# Nanobody edits against a DUF469 family protein

A glycine, the second in a run of four, lay at the centre of the modelled binding site on a DUF469 family protein from an Acidobacteriota bacterium. Lacking a side chain, it left its backbone open to a binder, here a 125-residue nanobody. Nothing was made or assayed, so all structures and outcomes are computed.

Target sequence: MGMVKSKLKRRLRKKFHLGEFQEFGFDVSVNFKKGNGEIQFDKFWNAFIGEIEKNGLVCGGGGDYNGWQVFVTSERKFASPTSSDKERIRIWLESCFEVENCKVGEFLDAWNDPKWNY

Starting nanobody: QVQLVESGGGLVQAGGSLRLACIASGRTYSISIMAWFRQAPGKEREFVAAIYWSDGSTYYGESVKGRFTISRDNAKNTVYLQMNRLKPEDTAVYFCAAQQLYFRSISRPVLYGFWGQGTQVTVSS

This is the structural model for those sequences.
């Protein structure tokens, strides 16, 4: 048992977000119905952020008044959303009058998924 | 759609300087933060610097603090990265990134919604 190797190996796992230090998340895409205004978008966005933050989640992304795409992950380091978090968000979006349709993606490694390499 | 275009990369000797620019175009309403990341071969994408659009607050990665300065020109929707006292270790592809939504974690690339194609910076010894 190499103590030095174990500590270095754990430090590398932590530095590169591997193994027990992985952080997962999922994409959310939303298409809005026609006719929504800027103020309605702001109110809807604030409500969405409230829903995201209920269980210590955070998101980031962008879009326009036709729709947006965000990545949802945990606010805490080395933590991930649960399947229940994902379903809660999906159901919430599907109940919104402003939403024409939405897509909630599969869990992806937030740091090491090939999608993030250019 | 927001499009980001970087410029200013190139080859420079150690100790030299370069200035990168990133121009945001398209539907650029409500950009909240713009940032620079870099990636060297075989390494993960590293946070370099960020600037908040609303108040101009700046943040820097530890490896570049004191040498690099991020700034903005609101009239041109442009962000600059002034890189001084460059080292061979600064060699990387530099990417501009932006986020239109609220913001909680400036160093996590996955939370940035828009990315440029990158510009190569090579620092020779």
């Amino acid at each position: 048992m190499g103590m030095v190797k174990s500590k270095l190996k754990r430090r590398l796992r932590k530095k590169f977000h591997l193994g027990e230090f992985q952080e997962f998340g999922f994409d959310v895409s939303v298409n809005f119905k026609k006719g929504n205004g800027e103020i309605q978008f702001d109110k809807f966005w604030n409500a969405f952020i409230g829903e995201i933050e209920k269980n210590g989640l955070v998101c980031g992304g962008g879009g326009d008044y036709n729709g947006w795409q965000v990545f949802v992950t945990s606010e805490r380091k080395f933590a991930s959303p649960t399947s229940s978090d994902k379903e809660r968000i999906r159901i919430w979006l599907e109940s919104c009058f402003e939403v024409e349709n939405c897509k909630v993606g599969e869990f992806l490694d937030a740091w090491n998924d090939p999608k993030w390499n250019y | 759609q927001v499009q980001l275009v970087e410029s200013g990369g190139g080859l420079v000797q150690a100790g030299g300087s370069l200035r990168l620019a990133c121009i945001a175009s398209g539907r650029t309403y409500s950009i909240s933060i713009m940032a620079w990341f870099r990636q060297a071969p075989g390494k993960e994408r590293e946070f370099v610097a960020a600037i908040y659009w609303s108040d101009g607050s700046t943040y820097y990665g530890e490896s570049v603090k004191g040498r690099f300065t991020i700034s903005r020109d609101n009239a041109k929707n442009t962000v600059y990265l002034q890189m001084n006292r460059l080292k061979p270790e600064d060699t990387a592809v530099y990417f501009c990134a932006a986020q239109q939504l609220y913001f909680r974690s400036i160093s996590r690339p996955v939370l940035y919604g828009f990315w440029g194609q990158g510009t190569q910076v090579t620092v020779s010894s």

Residues are numbered sequentially, without an antibody numbering scheme. That glycine, target Gly61, formed backbone hydrogen bonds with Gln100 and Leu111 in the nanobody's CDR3 loop, while CDR1 lay against target Gly63, Asp64 and Tyr65. At each step a script edited the parent sequence, meaning the best design so far, and the variant was compared with it.

## Tyr29Phe

In CDR1, Tyr29 packed against target Gly63, Asp64 and Tyr65 and hydrogen-bonded to the backbone of the first two. Tyr29Phe scored above the start and was carried forward. Phenylalanine kept the packing without the hydrogen bonds, suggesting that the ring was the useful part.

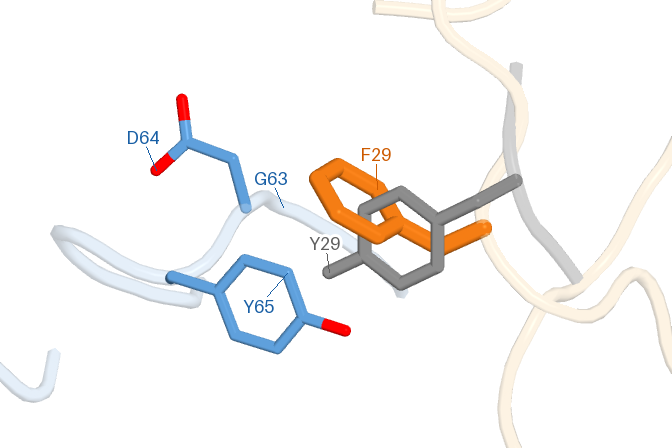
Tyr29Phe beside target Gly63, Asp64 and Tyr65, with the old side chain gray, the new one orange and target residues blue. The close-ups each come from a single predicted structure, whose polar contacts are dashed; the discussion ignores those that don't recur across predictions.

## Arg104Tyr

Arg104, in CDR3, formed salt bridges with target Glu53 and Glu75. Replacing it with tyrosine gave a predicted loss, and the edit was set aside. Tyr104 hydrogen-bonded to Glu53 and touched target Val58, which apparently did not repay the lost charge pairing.

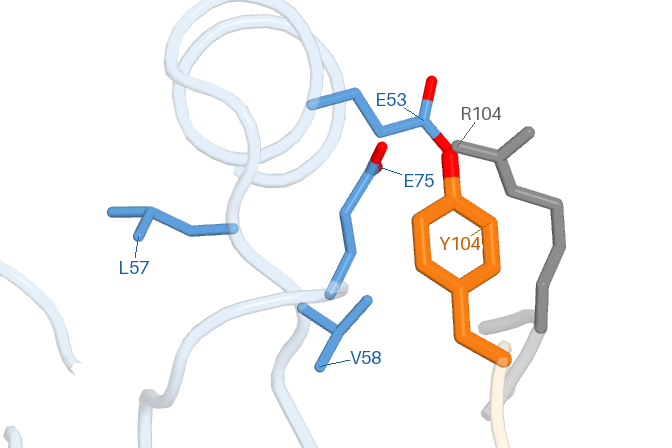
Arg104Tyr with target Glu53, Val58 and Glu75.

## Gln99Ser, Leu101Phe, Arg104Tyr and Val110Arg

Within CDR3, Gln99 grazed target Cys59 to Gly61, Leu101 rested on target Trp45 and Gly60, Arg104 held its salt bridges, and Val110 met target Phe71, Ala110 and Trp116. The combined edits gave a large predicted gain and defined the new parent sequence.

The pose shifted. Phe101 spread across target Trp45, Phe48, Ile49, Trp68, Val70 and Cys59 to Gly62, a hydrophobic surface well suited to a broad ring. Ser99 hydrogen-bonded to the target Gly61 backbone. Arg110 lay along target Phe71, bonded to the Asp109 backbone and paired with Asp113, while Tyr104 made little contact. No single edit could be credited.

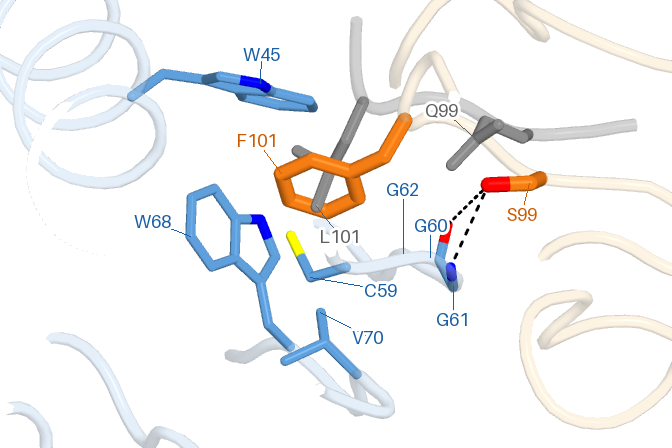
Leu101Phe and Gln99Ser with target Trp45, Cys59 to Gly62, Trp68 and Val70.

## Phe114Leu

Late in CDR3, Phe114 covered target Gly61 and Gly62. Phe114Leu was predicted to be deleterious and was dropped. Leucine made no stable contact, probably because a flat ring lies better on exposed backbone than a shorter, branched chain.

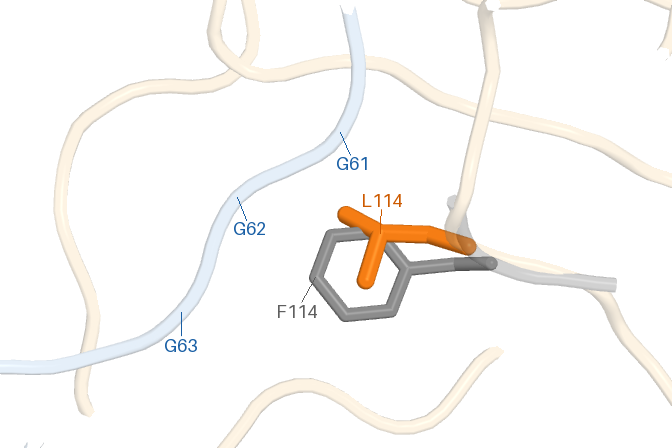
Phe114Leu beside target Gly61, Gly62 and Gly63.

## Ser105Arg and Leu111Met

In CDR3, Ser105 only brushed target Glu75, whereas Leu111 packed on target Val58, Cys59 and Thr73. The double variant scored above the parent sequence and replaced it. Arg105 formed a salt bridge with target Glu23, and flexible Met111 retained leucine's contacts while reaching target Phe71. Nearby, binder Arg108 gained a salt bridge with target Glu75. Better charge pairing, fuller packing or both may have contributed.

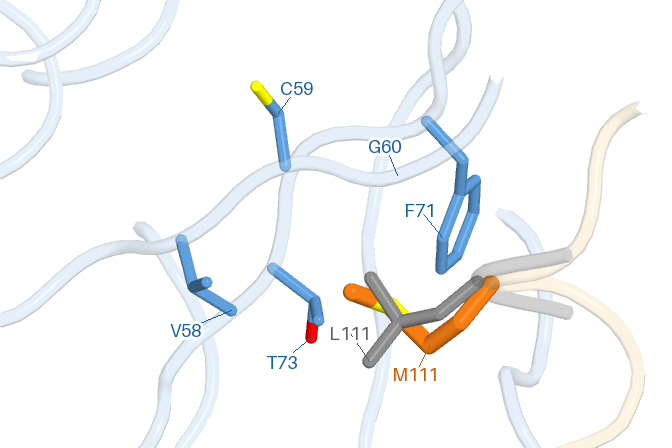
Leu111Met among target Val58, Cys59, Phe71 and Thr73.

## Phe29Tyr, Ser99Pro, Gln100Met and Phe101Pro

Phe29 by now also touched target Phe41 and Trp45. Ser99 and Gln100 hydrogen-bonded to the target's glycine run, and Phe101 covered the hydrophobic patch. The variant scored far below the parent sequence and was discarded. It could not be placed reliably on the target. Prolines restrict the backbone and lack an amide hydrogen, so they may have distorted CDR3, in addition to removing its ring at 101.

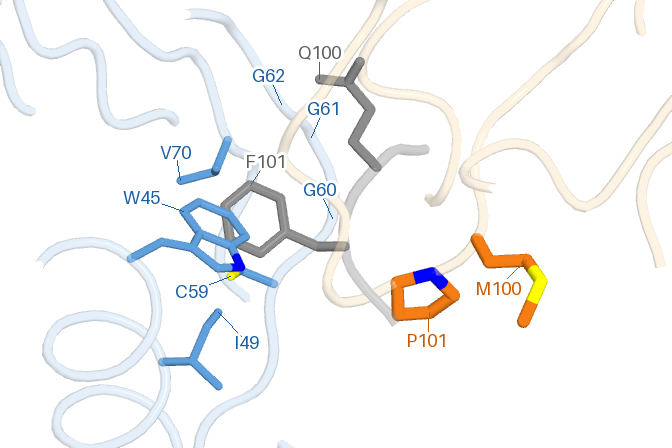
Phe101Pro and Gln100Met with target Trp45, Ile49, Cys59 to Gly62 and Val70.

## Phe29Trp

Phe29 sat against target Phe41, Trp45 and Gly63 to Tyr65. Tryptophan was predicted to be neutral, so phenylalanine stayed. Trp29 preserved those contacts, reached target Trp68 and hydrogen-bonded to Tyr65. The site evidently had room for a larger ring, but the contacts did not explain why it brought no benefit.

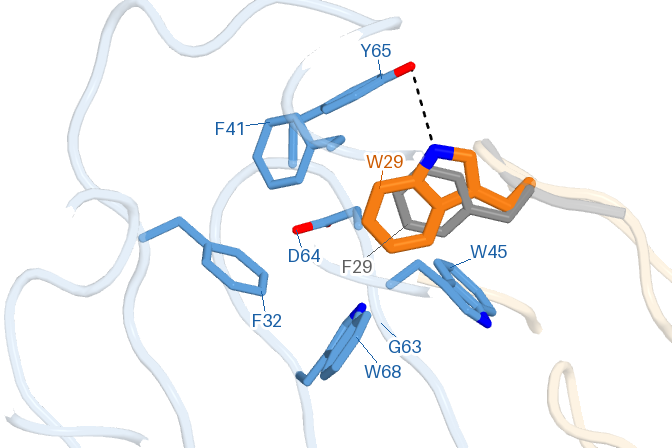
Phe29Trp with target Phe41, Trp45, Tyr65 and Trp68.

## Phe101Glu and Ser107Thr

Phe101 occupied the patch around target Trp45, and Ser107, also in CDR3, touched target Trp111. A large predicted loss followed, and neither edit was kept. Glu101 retained only target Ile49 and lay near the like charge of target Glu53. Thr107 scarcely met Trp111, and CDR1 lost some packing. An acid on a greasy surface was the likelier cause, though it was not tested alone.

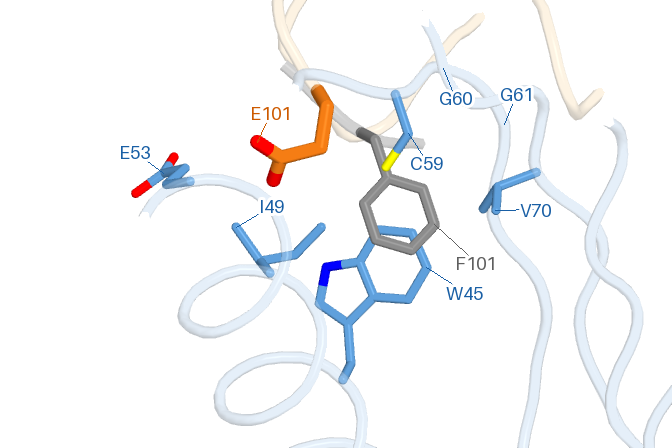
Phe101Glu with target Trp45, Ile49, Glu53 and Val70.

## Arg110Glu and Gly113Lys

Arg110 engaged target Phe71, Leu108, Asp109, Ala110 and Asp113, while the binder's Gly113, in CDR3, lay just within reach of target Gly61. The pair was predicted to be strongly deleterious and was rejected. No dependable pose emerged. Glutamate could have been repelled by the target's aspartates, and lysine could have crowded the glycine run.

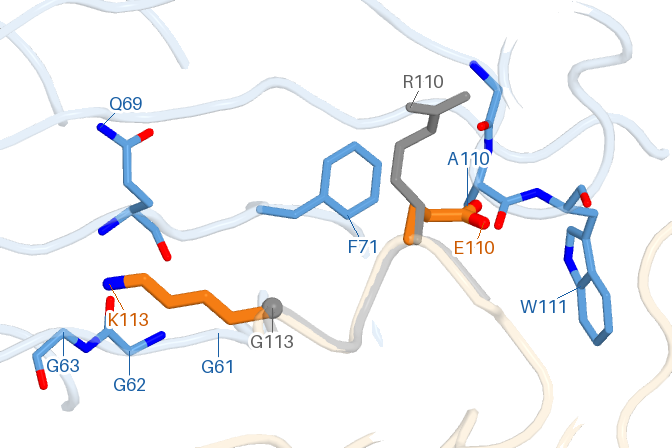
Arg110Glu and Gly113Lys laid onto the earlier design's pose, near target Gly61, Phe71, Asp109 and Ala110.

## Arg108Asn

Arg108, in CDR3, bridged target Glu23 and Glu75, bonded to the Ser74 backbone and packed on Ala110 and Trp111. Arg108Asn scored below the parent sequence, which was retained. Of these partners, asparagine kept only Trp111, and binder Arg105 lost its packing on target Glu75 and Lys77. The acidic pair appeared to favor a long, positive side chain.

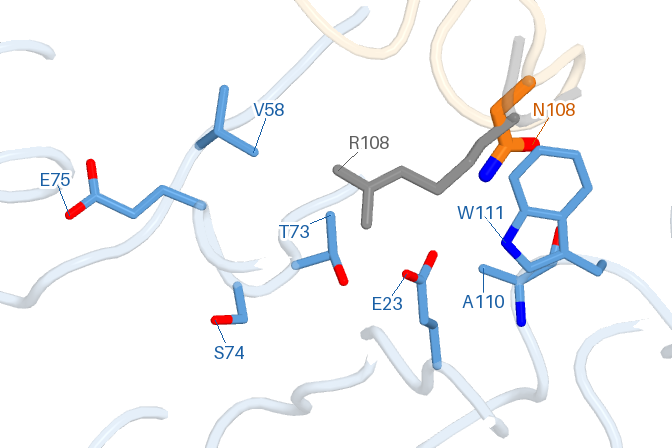
Arg108Asn with target Glu23, Ser74, Glu75 and Trp111.

## Tyr104His and Ser107Gly

Tyr104 touched target Glu75 and made a backbone hydrogen bond with it, and Ser107 rested on target Trp111. These edits scored about level with the parent sequence and were not adopted. His104 kept the hydrogen bond, while Gly107 largely let go of Trp111. Neither original side chain seemed to contribute much in this pose.

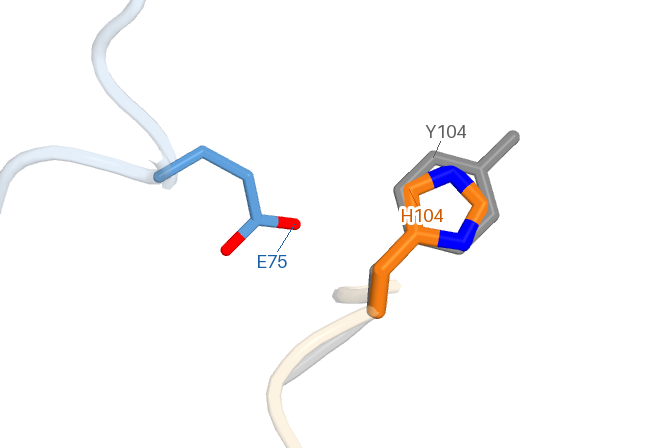
Tyr104His beside target Glu75.

## Thr28Ile, Phe103Tyr, Arg105Ser and Arg108Asn

Thr28 in CDR1 packed on target Asp64 and Tyr65, Phe103 in CDR3 touched target Gly60, and both arginines paired with target Glu23. The result was a large predicted loss, leaving the parent sequence in place. The binding geometry was uncertain. Removing both positive charges from the acidic patch was a plausible cause, but the other edits could not be excluded.

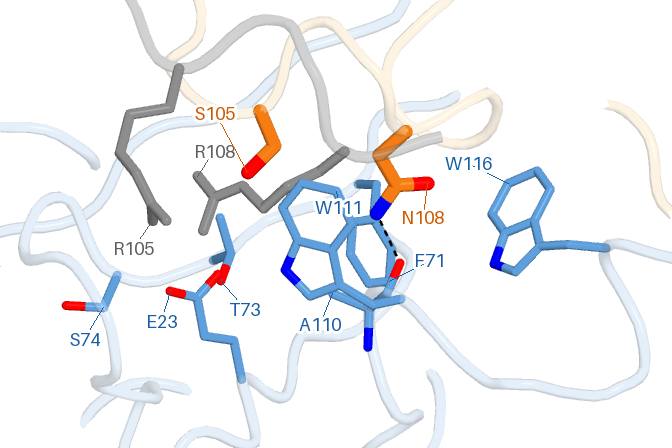
Arg108Asn and Arg105Ser near target Glu23, Thr73, Ser74 and Trp111.

## Phe29Tyr, Ser107Gly, Arg108Ser and Gly113Asn

Phe29 lay among the target's aromatic residues, Ser107 touched target Trp111, Arg108 bridged the two glutamates, and Gly113 skimmed target Gly61. This variant scored far below the parent sequence and went no further. Tyr29 made only a hydrogen bond to target Tyr65, Gly107 had little contact, and Ser108 lacked the salt bridges. New hydrogen bonds from Ser108 and Asn113 to the backbones of target Ala110 and Gly62, respectively, apparently could not compensate.

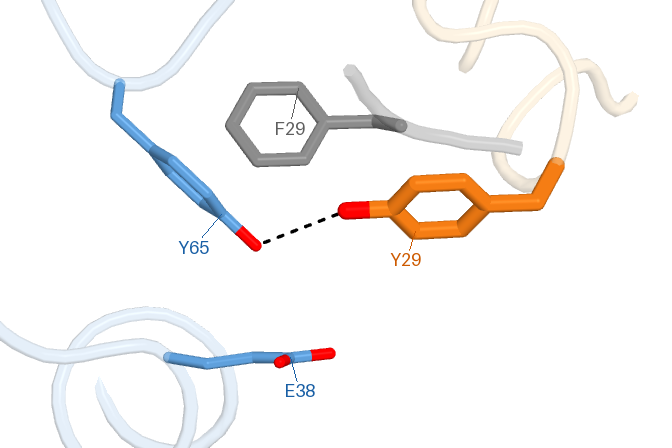
Phe29Tyr near target Glu38 and Tyr65, with the old binder laid onto the new pose.

## Ser99His, Gln100His, Tyr104Asn and Arg110Tyr

Ser99 and Gln100 bonded to the target's glycine backbone, Tyr104 met target Glu75, and Arg110 paired with target Asp113. Together the edits were predicted to be strongly deleterious, and none was retained. The modelled placement was unreliable. Histidine rings may have fitted poorly along the glycines, and tyrosine could not have supplied the salt bridge at 110.

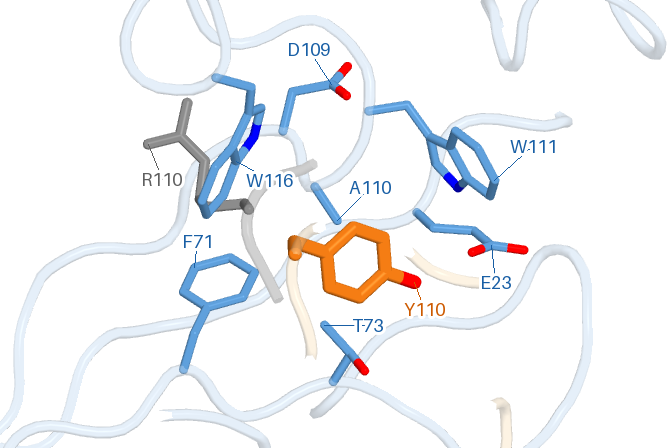
Arg110Tyr near target Phe71, Asp109, Ala110 and Trp116.

## Phe29Tyr, Phe101Val, Arg105Ile and Ser107Leu

Both phenylalanines packed on target Trp45 and its surroundings, Arg105 paired with target Glu23, and Ser107 touched target Trp111. The combination gave a predicted loss and was not carried forward. Val101 stayed on the hydrophobic patch but missed target Phe48, Trp68 and Val70, and Tyr29 had only marginal contact. Ile105 and Leu107 both packed on Trp111. Reduced aromatic packing and the missing salt bridge probably shared responsibility.

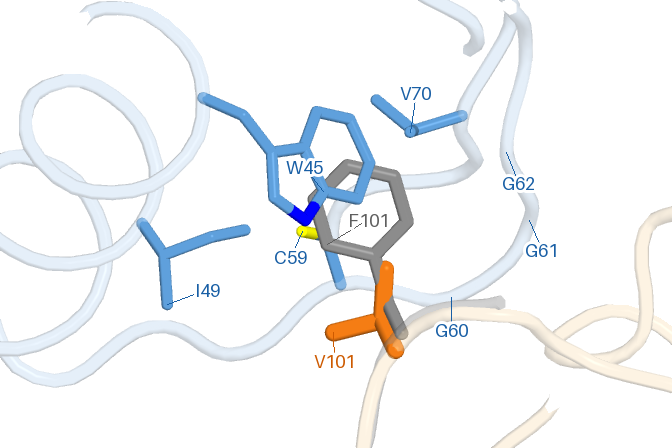
Phe101Val with target Trp45, Ile49, Cys59, Gly60 and Val70.

## Thr28Arg, Phe29Ser, Pro109Ile and Gly113Thr

Thr28 and Phe29 held CDR1 against target Asp64 and Tyr65. In CDR3, Pro109 packed on target Trp111 and Trp116, and Gly113 bordered target Gly61. The variant scored far below the parent sequence and was abandoned. It had no trustworthy pose. Losing the ring at 29 or proline's constraint on the loop might have mattered, but the effects could not be separated.

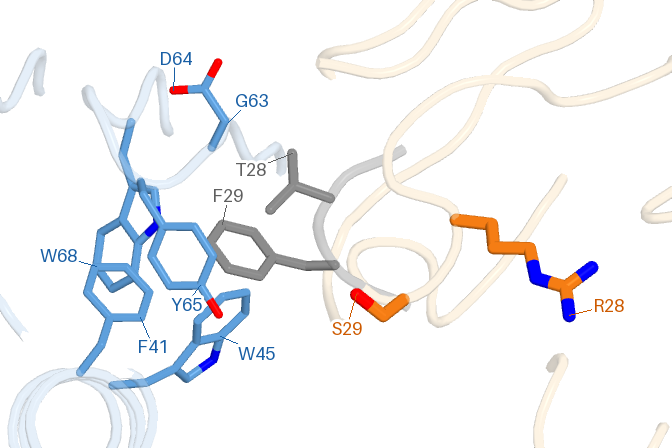
Phe29Ser and Thr28Arg laid onto the earlier design's pose, near target Phe41, Trp45, Asp64 and Tyr65.

## What the predictions favor

The best design carried Tyr29Phe, Gln99Ser, Leu101Phe, Arg104Tyr, Ser105Arg, Val110Arg and Leu111Met. It scored far above the start, with a confidently modelled interface.

Final nanobody: QVQLVESGGGLVQAGGSLRLACIASGRTFSISIMAWFRQAPGKEREFVAAIYWSDGSTYYGESVKGRFTISRDNAKNTVYLQMNRLKPEDTAVYFCAASQFYFYRISRPRMYGFWGQGTQVTVSS

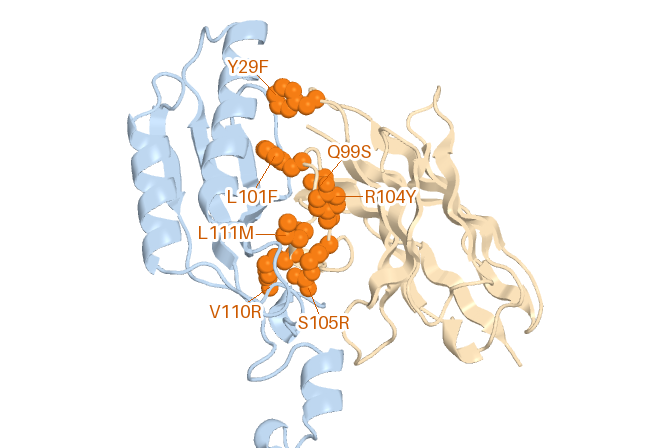
The final complex, with the target pale blue, the binder pale orange and side chains that differ from the start as orange spheres.

The predictions favored aromatic rings on the target's hydrophobic surface and bare backbone: phenylalanine at binder position 101, phenylalanine or tryptophan at 29, and phenylalanine at 114. Along the glycine run, the best design used Ser99, Gln100 and the Met111 backbone for hydrogen bonds, with the methionine side chain reaching target Phe71. Arginines at 105 and 108 suited target Glu23 and Glu75, and one at 110 suited target Asp113. Binder positions 104 and 107 looked more tolerant in this pose.

Single edits argued against tyrosine at 29, leucine at 114 and asparagine at 108. Combined edits, which were weaker evidence for any one position, also argued against acids at 101 or 110, prolines at 99 and 101, and replacing Gly113.